# Designing a minibinder against a DUF2259 domain-containing protein from Entomospira

The binder covers a surface of strands and loops on this Entomospira protein, where aromatic and aliphatic side chains lie among charged and polar ones. The starting design is a 76-residue helical minibinder. All structures and binding outcomes here come from computation, and none has been measured.

Target sequence: MIKTLFRLWILPLFIVSTSVWAGDVATFVNMGFSNDATIFFFSQYGYDDHKNEVYAQAIFVDIINNDYTSDGLQYHSIPSIPQSGDTLDGAFLELVERLSSMRKHYNINFANKGRIIYASSVMRETARTFFSKTSENLKFRDFQDNRTFDVTLNQQITNPKASTFTIDFVITKADGSQKSYKVGSPAITRSVSHYEIDRIIVSPSGESLIFIISMRMPTKTGTPNVRYMVEAIKIEK

Starting binder: MTIEEFIERVKNAKDFQELFDIRNEIIEFVKEKIKEDDDEDLKEILKALRQVKGPNFPFEQPRENILLLLESLAKI

Folding the sequences together gives this model.
């Protein structure tokens, strides 16, 4: 009787001691556009299990050049081993506090979020990720501006240490006129096993698109990290 | 600054912020070259340099991308 009760106490103790984060998926934060819609500001944050750090990255995007501004890459991290139930936003909150003068310099208005015209369904894509798609086509309509989008993501992911992607898209206006665009580059390799278009945002002026791209990045433990990048492009309104 | 000096600095960059700062210097160098000679290969290299803006991990990948673009630049 007593030995059996002691063993039962030991079993629960071993089970309770595990602290596992369900994947290291960055939290993406749309932090707004500049008032003239030429700068997009975003952040992402999460946990880096390679360095045992809670991290945040904040980026000012030069939309016209599809680049960062010259001082636009901002990074902060805090050494940490998170426990179950801990928030991962500590580095992000500190970083945002430090950037208030840069936000004012770039005339960022956090209320200027743009308008989402496409968002991925994560549940359907996770069920299909085991087959590593190399081409994906999205067709949708922006009812507010009465435009249709035909978007093709192509990726070369056979070598996940040196993978590439491109996005080709066609916008058809209400009058039937069409124009073709491209973002991404086959010349730029990354350590990414799978690319996905997470969201597409129309800028507040209606003259630009932001593609938010999720990247599955291999880890030694087998569960990939998810990180975000953006591609920006000016379009005909 | 010479292309060979840029290559040495990129090889010795310690983190992505340092690499990003060197990339920005290379971009200004290429922009000045384009003013001198309106060359389409220079414009393509400029566009590719601006695409070296992905995540910080792993750091070696953006370094390799820049080194390949510098090699292309040296052939012009």
């Amino acid at each position: 009787m007593i030995k059996t009760l002691f063993r039962l106490w030991i079993l629960p103790l071993f089970i309770v001691s595990t602290s596992v984060w369900a994947g290291d998926v960055a939290t993406f934060v749309n932090m707004g556009f500049s008032n003239d819609a030429t700068i997009f500001f975003f952040s992402q944050y999460g946990y880096d299990d390679h360095k045992n750090e809670v991290y945040a990255q904040a980026i000012f995007v030069d939309i016209i050049n599809n680049d960062y501004t010259s001082d636009g890459l901002q990074y902060h991290s805090i050494p940490s081993i998170p426990q179950s139930g801990d928030t991962l936003d500590g580095a992000f909150l500190e970083l945002v506090e430090r950037l208030s003068s840069m936000r004012k310099h770039y005339n960022i208005n956090f209320a200027n979020k743009g308008r989402i015209i496409y968002a991925s369904s994560v549940m359907r894509e996770t069920a299909r990720t085991f087959f590593s798609k190399t081409s994906e086509n999205l067709k949708f309509r922006d009812f507010q501006d009465n435009r249709t989008f035909d978007v093709t993501l192509n990726q070369q992911i056979t070598n996940p240490k040196a993978s590439t992607f491109t996005i080709d898209f066609v916008i058809t206006k209400a009058d039937g006129s069409q124009k073709s665009y491209k973002v991404g580059s086959p010349a730029i390799t990354r350590s990414v096993s799978h690319y996905e278009i997470d969201r597409i945002i129309v800028s507040p002026s209606g003259e630009s698109l932001i593609f938010i791209i999720s990247m599955r990045m291999p880890t030694k433990t087998g569960t990939p990290n998810v990180r975000y990048m953006v591609e920006a492009i000016k379009i005909e309104k | 600054m010479t292309i060979e000096e840029f290559i040495e600095r990129v090889k010795n960059a310690k983190d992505f912020q340092e690499l990003f700062d060197i990339r920005n210097e290379i971009i200004e160098f290429v922009k000045e070259k384009i003013k001198e000679d309106d060359d389409e290969d220079l414009k393509e290299i400029l566009k590719a340099l601006r695409q070296v803006k992905g995540p910080n991990f792993p750091f070696e990948q953006p370094r390799e991308n820049i080194l390949l673009l510098l090699e292309s630049l040296a052939k012009i």

At the outset, the binder's second helix lies against target D67, Y68, S70 and L73. Its third helix touches target N65, D67, I188 and R190, the following loop reaches target Y68, M215, M217 and E231, and its fourth helix meets the target loop from I188 to S191. Each mutant is made from the best design so far and compared with it. Mutations always refer to binder residues.

1. F20I/K53E, in the second helix and the loop, is predicted to bind far worse. Originally, binder F20 packs against target Y68 and L73, while binder K53 rests on Y68, hydrogen-bonds to N66 and the V230 backbone, and forms a salt bridge with E231. The mutant has no reliable pose, so its contacts are unknown. Losing an aromatic ring and putting an acid near target E231 could both be costly, but their effects cannot be separated.

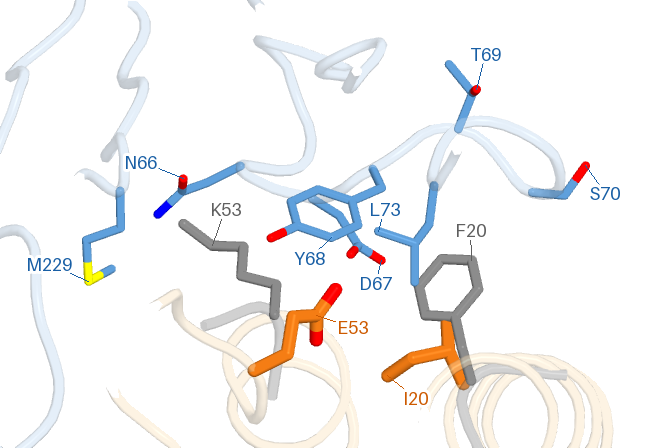
F20I/K53E laid onto the earlier pose near target N66, D67, Y68 and L73, with old side chains gray, new ones orange and target residues blue. These views use one predicted model apiece and draw its polar contacts as dashes; a bond that most other predictions lack is treated as absent in the text.

2. R23F, in the second helix, is expected to hurt binding badly. The arginine forms a salt bridge with target D67, and with phenylalanine the binder cannot be placed with confidence. An uncharged ring cannot pair with a carboxylate, which suggests that this charge pair helps anchor the helix.

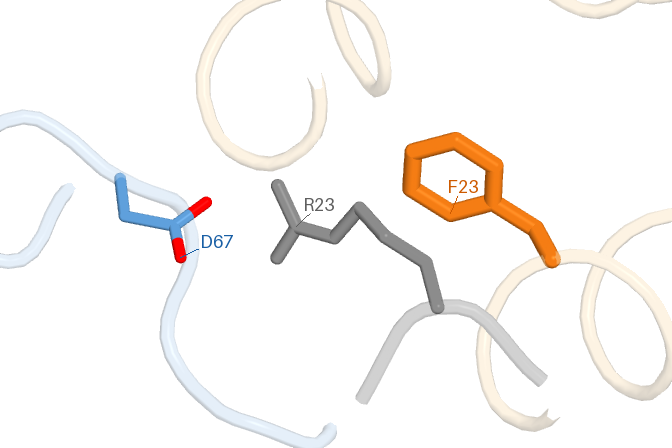
R23F beside target D67.

3. With R50A, in the third helix, predicted binding is much worse. Arginine lies against target N65 and D67, whereas alanine only grazes N66 and D67. Binder Q61 gains packing on target S191, but that apparently cannot make up for removing a long, positive side chain beside an acid.

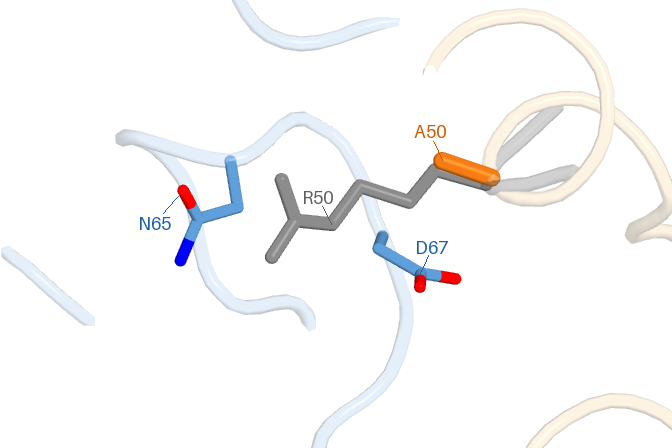
R50A with target N65 and D67.

4. R50K is predicted to bind worse. Lysine keeps the positive charge and the packing on target D67, but no longer packs against target N65. Charge alone seems insufficient, and arginine's broad, flat guanidinium group may cover this spot better.

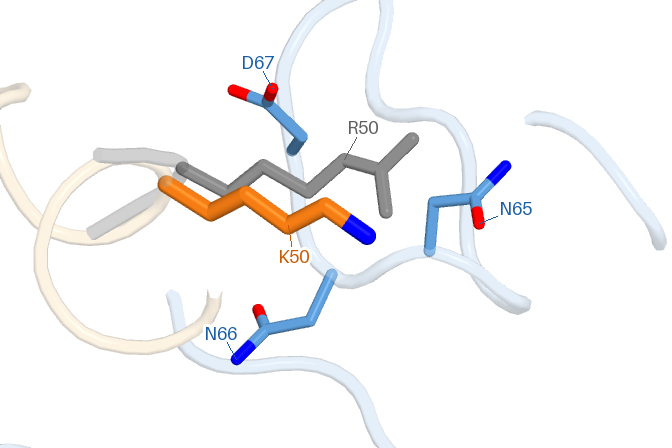
R50K with target N65, N66 and D67.

5. Q17K/R50I, in the second and third helices, is expected to hurt. Binder Q17 only brushes target L73, and lysine there makes no lasting contact. Isoleucine at 50 scarcely reaches target N65 and D67, and hydrogen bonds from binder Q51 to target R190 and from binder K53 to target V230 disappear. The earlier mutants make position 50 the likelier cause, although Q17K is never tested alone.

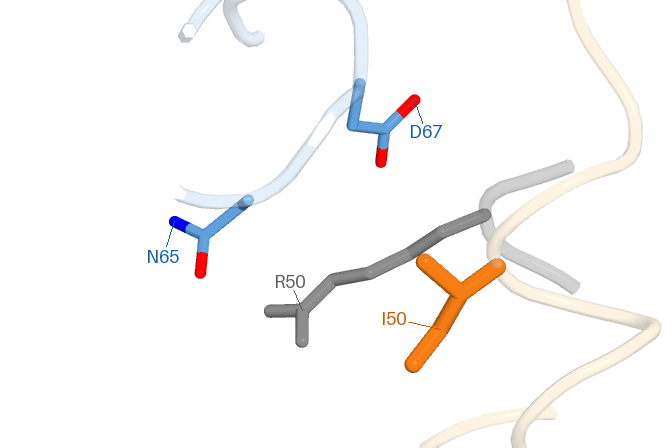
R50I with target N65 and D67.

6. Q51L, in the third helix, leaves predicted binding about the same. Leucine packs on target I188 as glutamine does, but the backbone hydrogen bond to target R190 is lost. A more hydrophobic partner for I188 brings no evident net gain, and glutamine stays.

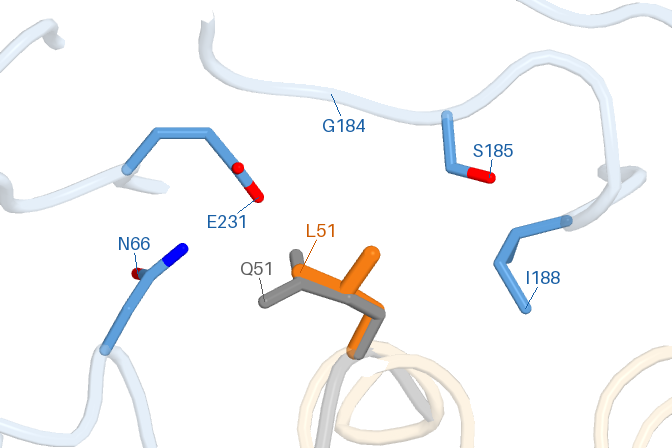
Q51L near target S185, I188 and E231.

7. Q51S is predicted to bind better. Serine keeps the backbone hydrogen bond to target R190 while giving up glutamine's packing on I188. Elsewhere, binder Q61 gains a hydrogen bond to the backbone of target S191, and binder P58 stops packing on that residue. The benefit may come from a small resettling against this target loop. Q51S is carried forward.

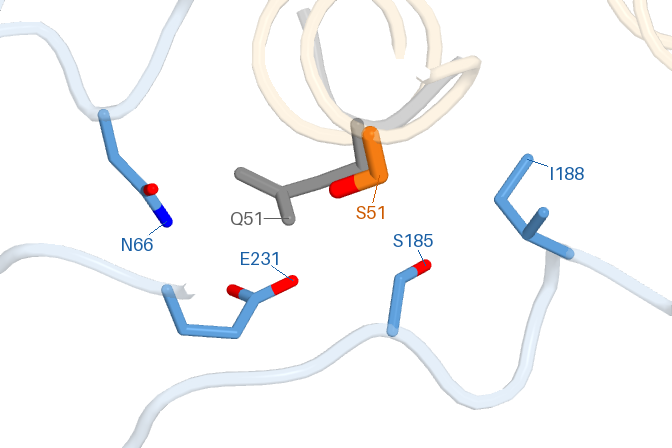
Q51S near target S185, I188 and E231.

8. S51R makes little difference to predicted binding. The backbone hydrogen bond to target R190 persists, but the pose shifts, and binder P55 loses its packing on target Q57 while binder Q61 loses its bond to the S191 backbone. Since bulky arginine does about as well as serine, small size alone cannot explain the previous gain. Serine is retained.

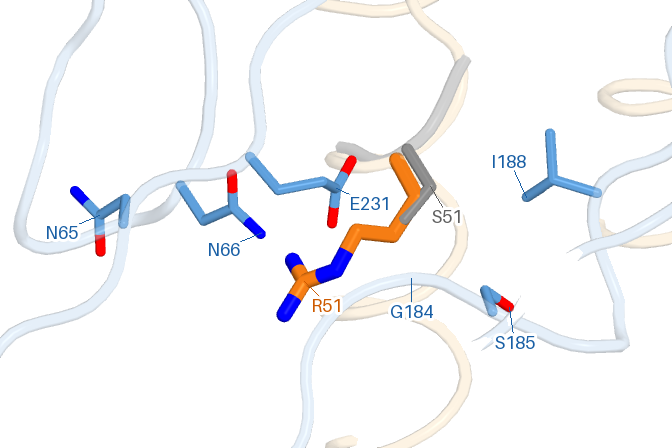
S51R near target N66, I188 and E231.

9. N56F, in the loop, is expected to help. Asparagine hydrogen-bonds to the backbone of target Y228, whereas phenylalanine makes only glancing contact with target Q57. A backbone hydrogen bond to target Y68 passes from binder G54 to K53, and the contacts of binder P55 with target Q57 and binder Q61 with the S191 backbone are lost. These contacts do not explain the improvement. N56F joins Q51S in the best design so far.

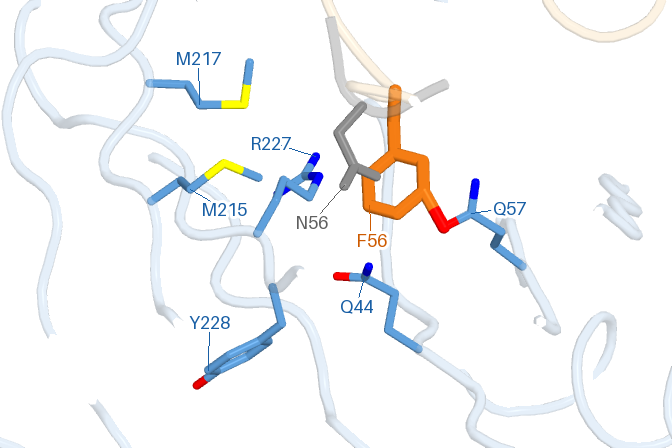
N56F among target Q44, Q57, M217, R227 and Y228.

10. R50H, back in the third helix, is predicted to bind worse. Histidine still packs on target N65 and D67 and adds a hydrogen bond to D67, while binder K53 gains packing on target N66. However, binder F20 loses target L73, and binder N24 loses its hydrogen bond to the S70 backbone. A local gain seems to be paid for along the second helix.

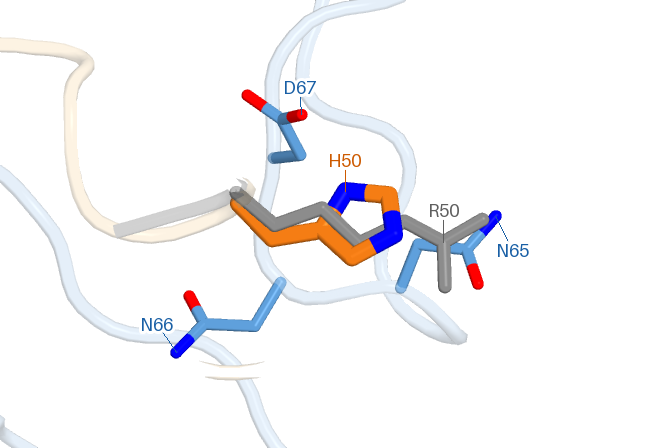
R50H with target N65, N66 and D67.

11. For F57W, in the loop, predicted binding is essentially unchanged. Phenylalanine packs against target R227, whereas tryptophan packs on target H50 and hydrogen-bonds to it. This looks like an even trade of partners, and phenylalanine remains.

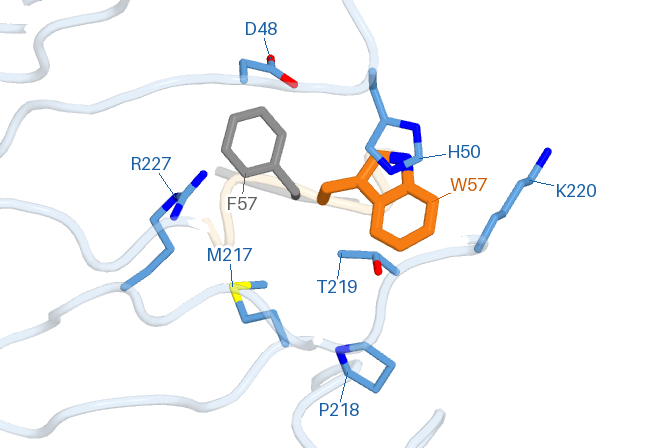
F57W near target H50, M217 and R227.

12. K53R, also in the loop, is expected to help. Arginine preserves lysine's salt bridge with target E231 and its contacts with N66, Y68 and V230, and adds a hydrogen bond to the N66 backbone and packing on N66 and D67. Binder G54 regains its backbone bond to target Y68, and binder F56 now packs on target I188 and R190. Guanidinium offers more hydrogen-bond donors than lysine's amine, which plausibly suits this polar site. K53R is kept.

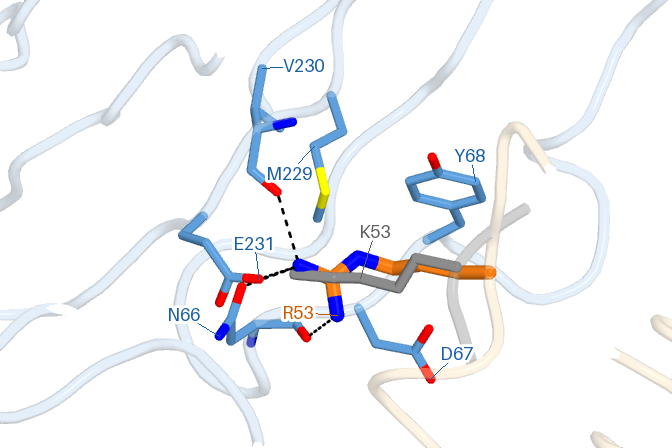
K53R among target N66, D67, Y68, V230 and E231.

13. With I27V, in the second helix, the binder is predicted to bind worse. Isoleucine just touches target D67, and valine has no persistent target contact. Binder P55 gains packing on target Q57 and L73, but binder S51 and V52 lose theirs on I188, as does binder R53 on D67. Isoleucine may matter mainly by supporting neighboring parts of the binder.

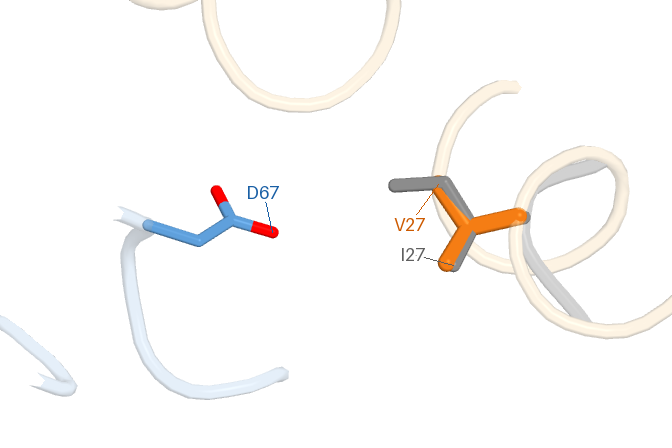
I27V beside target D67.

14. R50Y, in the third helix, is expected to hurt severely. In the best design so far, this arginine packs on target N65 and D67 and also forms a salt bridge with D67. Tyrosine keeps only the D67 packing. Binder F20, N24 and F56 also lose their respective contacts with target L73, S70 and I188. Like the other replacements here, it probably lacks arginine's combination of reach, shape and charge.

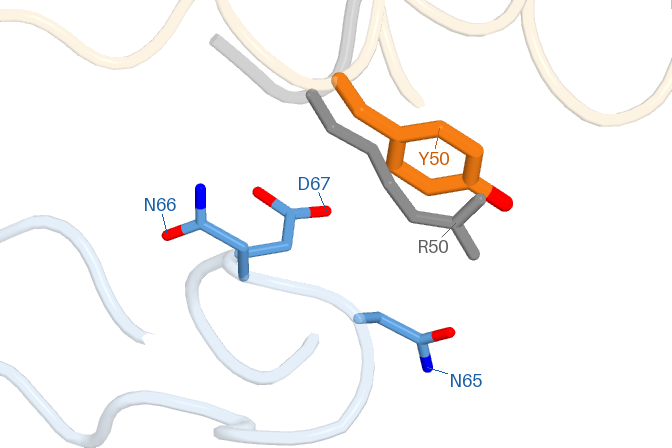
R50Y with target N65, N66 and D67.

15. P58A, in the loop, is predicted to bind about as well. A faint contact with target S191 gives way to a faint one with M217. Binder P55, F56 and F57 gain packing on target M217, Q57 and Y55 respectively, while binder G54 loses its bond to Y68 and binder F56 leaves I188 and R190. The changes appear to cancel, and proline stays.

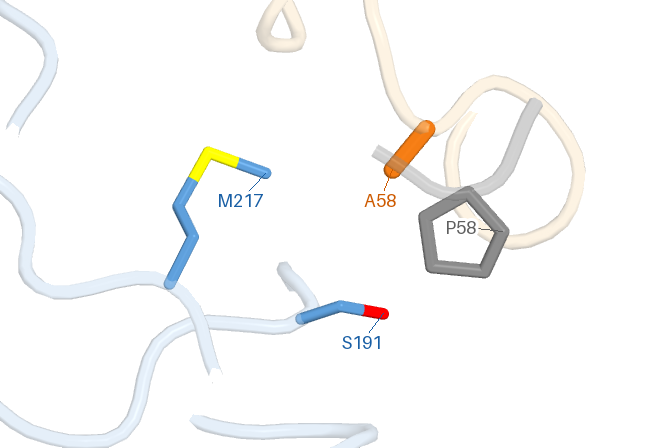
P58A with target S191 and M217.

16. G54F/P55S, both in the loop, is predicted to bind better. Phenylalanine keeps glycine's backbone hydrogen bond to target Y68 and adds packing on Y68 and L73. Serine trades proline's contact with target M215 for a hydrogen bond to Q57 and packing on Y75. Binder F20 gains packing on target S70, and binder R53 reaches M229 but also nears the like charge of R190. Binder F16 leaves target L73, and binder S51 and V52 leave I188. Covering a hydrophobic patch and adding a polar partner could both help, so neither mutation can claim the credit. Both are kept.

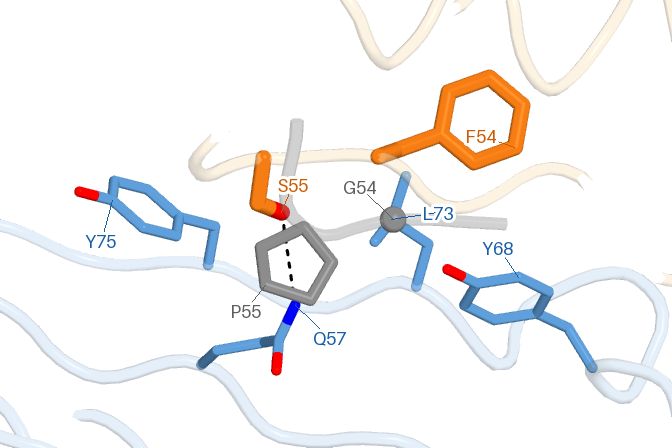
G54F/P55S with target Q57, Y68, L73 and Y75, the old binder laid onto the new pose.

The best design overall carries Q51S/K53R/G54F/P55S/N56F. It is predicted to bind far better than the starting design, and its interface is modelled with confidence.

Final binder: MTIEEFIERVKNAKDFQELFDIRNEIIEFVKEKIKEDDDEDLKEILKALRSVRFSFFPFEQPRENILLLLESLAKI

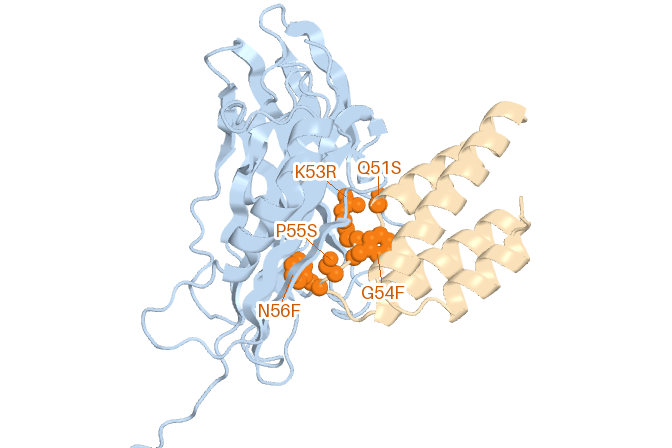
The final complex, with the target pale blue, the binder pale orange and side chains that differ from the start as orange spheres.

The predictions favor arginine at binder positions 23 and 50, beside target D67, and at 53, paired with target E231. They also favor aromatic cover for the target's hydrophobic surface. In the final model, binder F20 and F54 lie on target Y68 and L73, binder F56 on Q44, Y55, Q57, M217 and R227, and binder F57 on R190, M215 and M217, though positions 20 and 54 are only changed alongside others.

Polar binder residues complete the interface, with N24 bonding to target S70, S55 to Q57, and Q61 and N65 to the loop holding T189 and S191. Binder positions 51, 57 and 58 tolerate the alternatives tried, with serine preferred over glutamine at 51. The predictions argue against replacing binder R50, even with lysine, exchanging R23 for phenylalanine, shortening I27, or combining a smaller side chain at 20 with an acid at 53.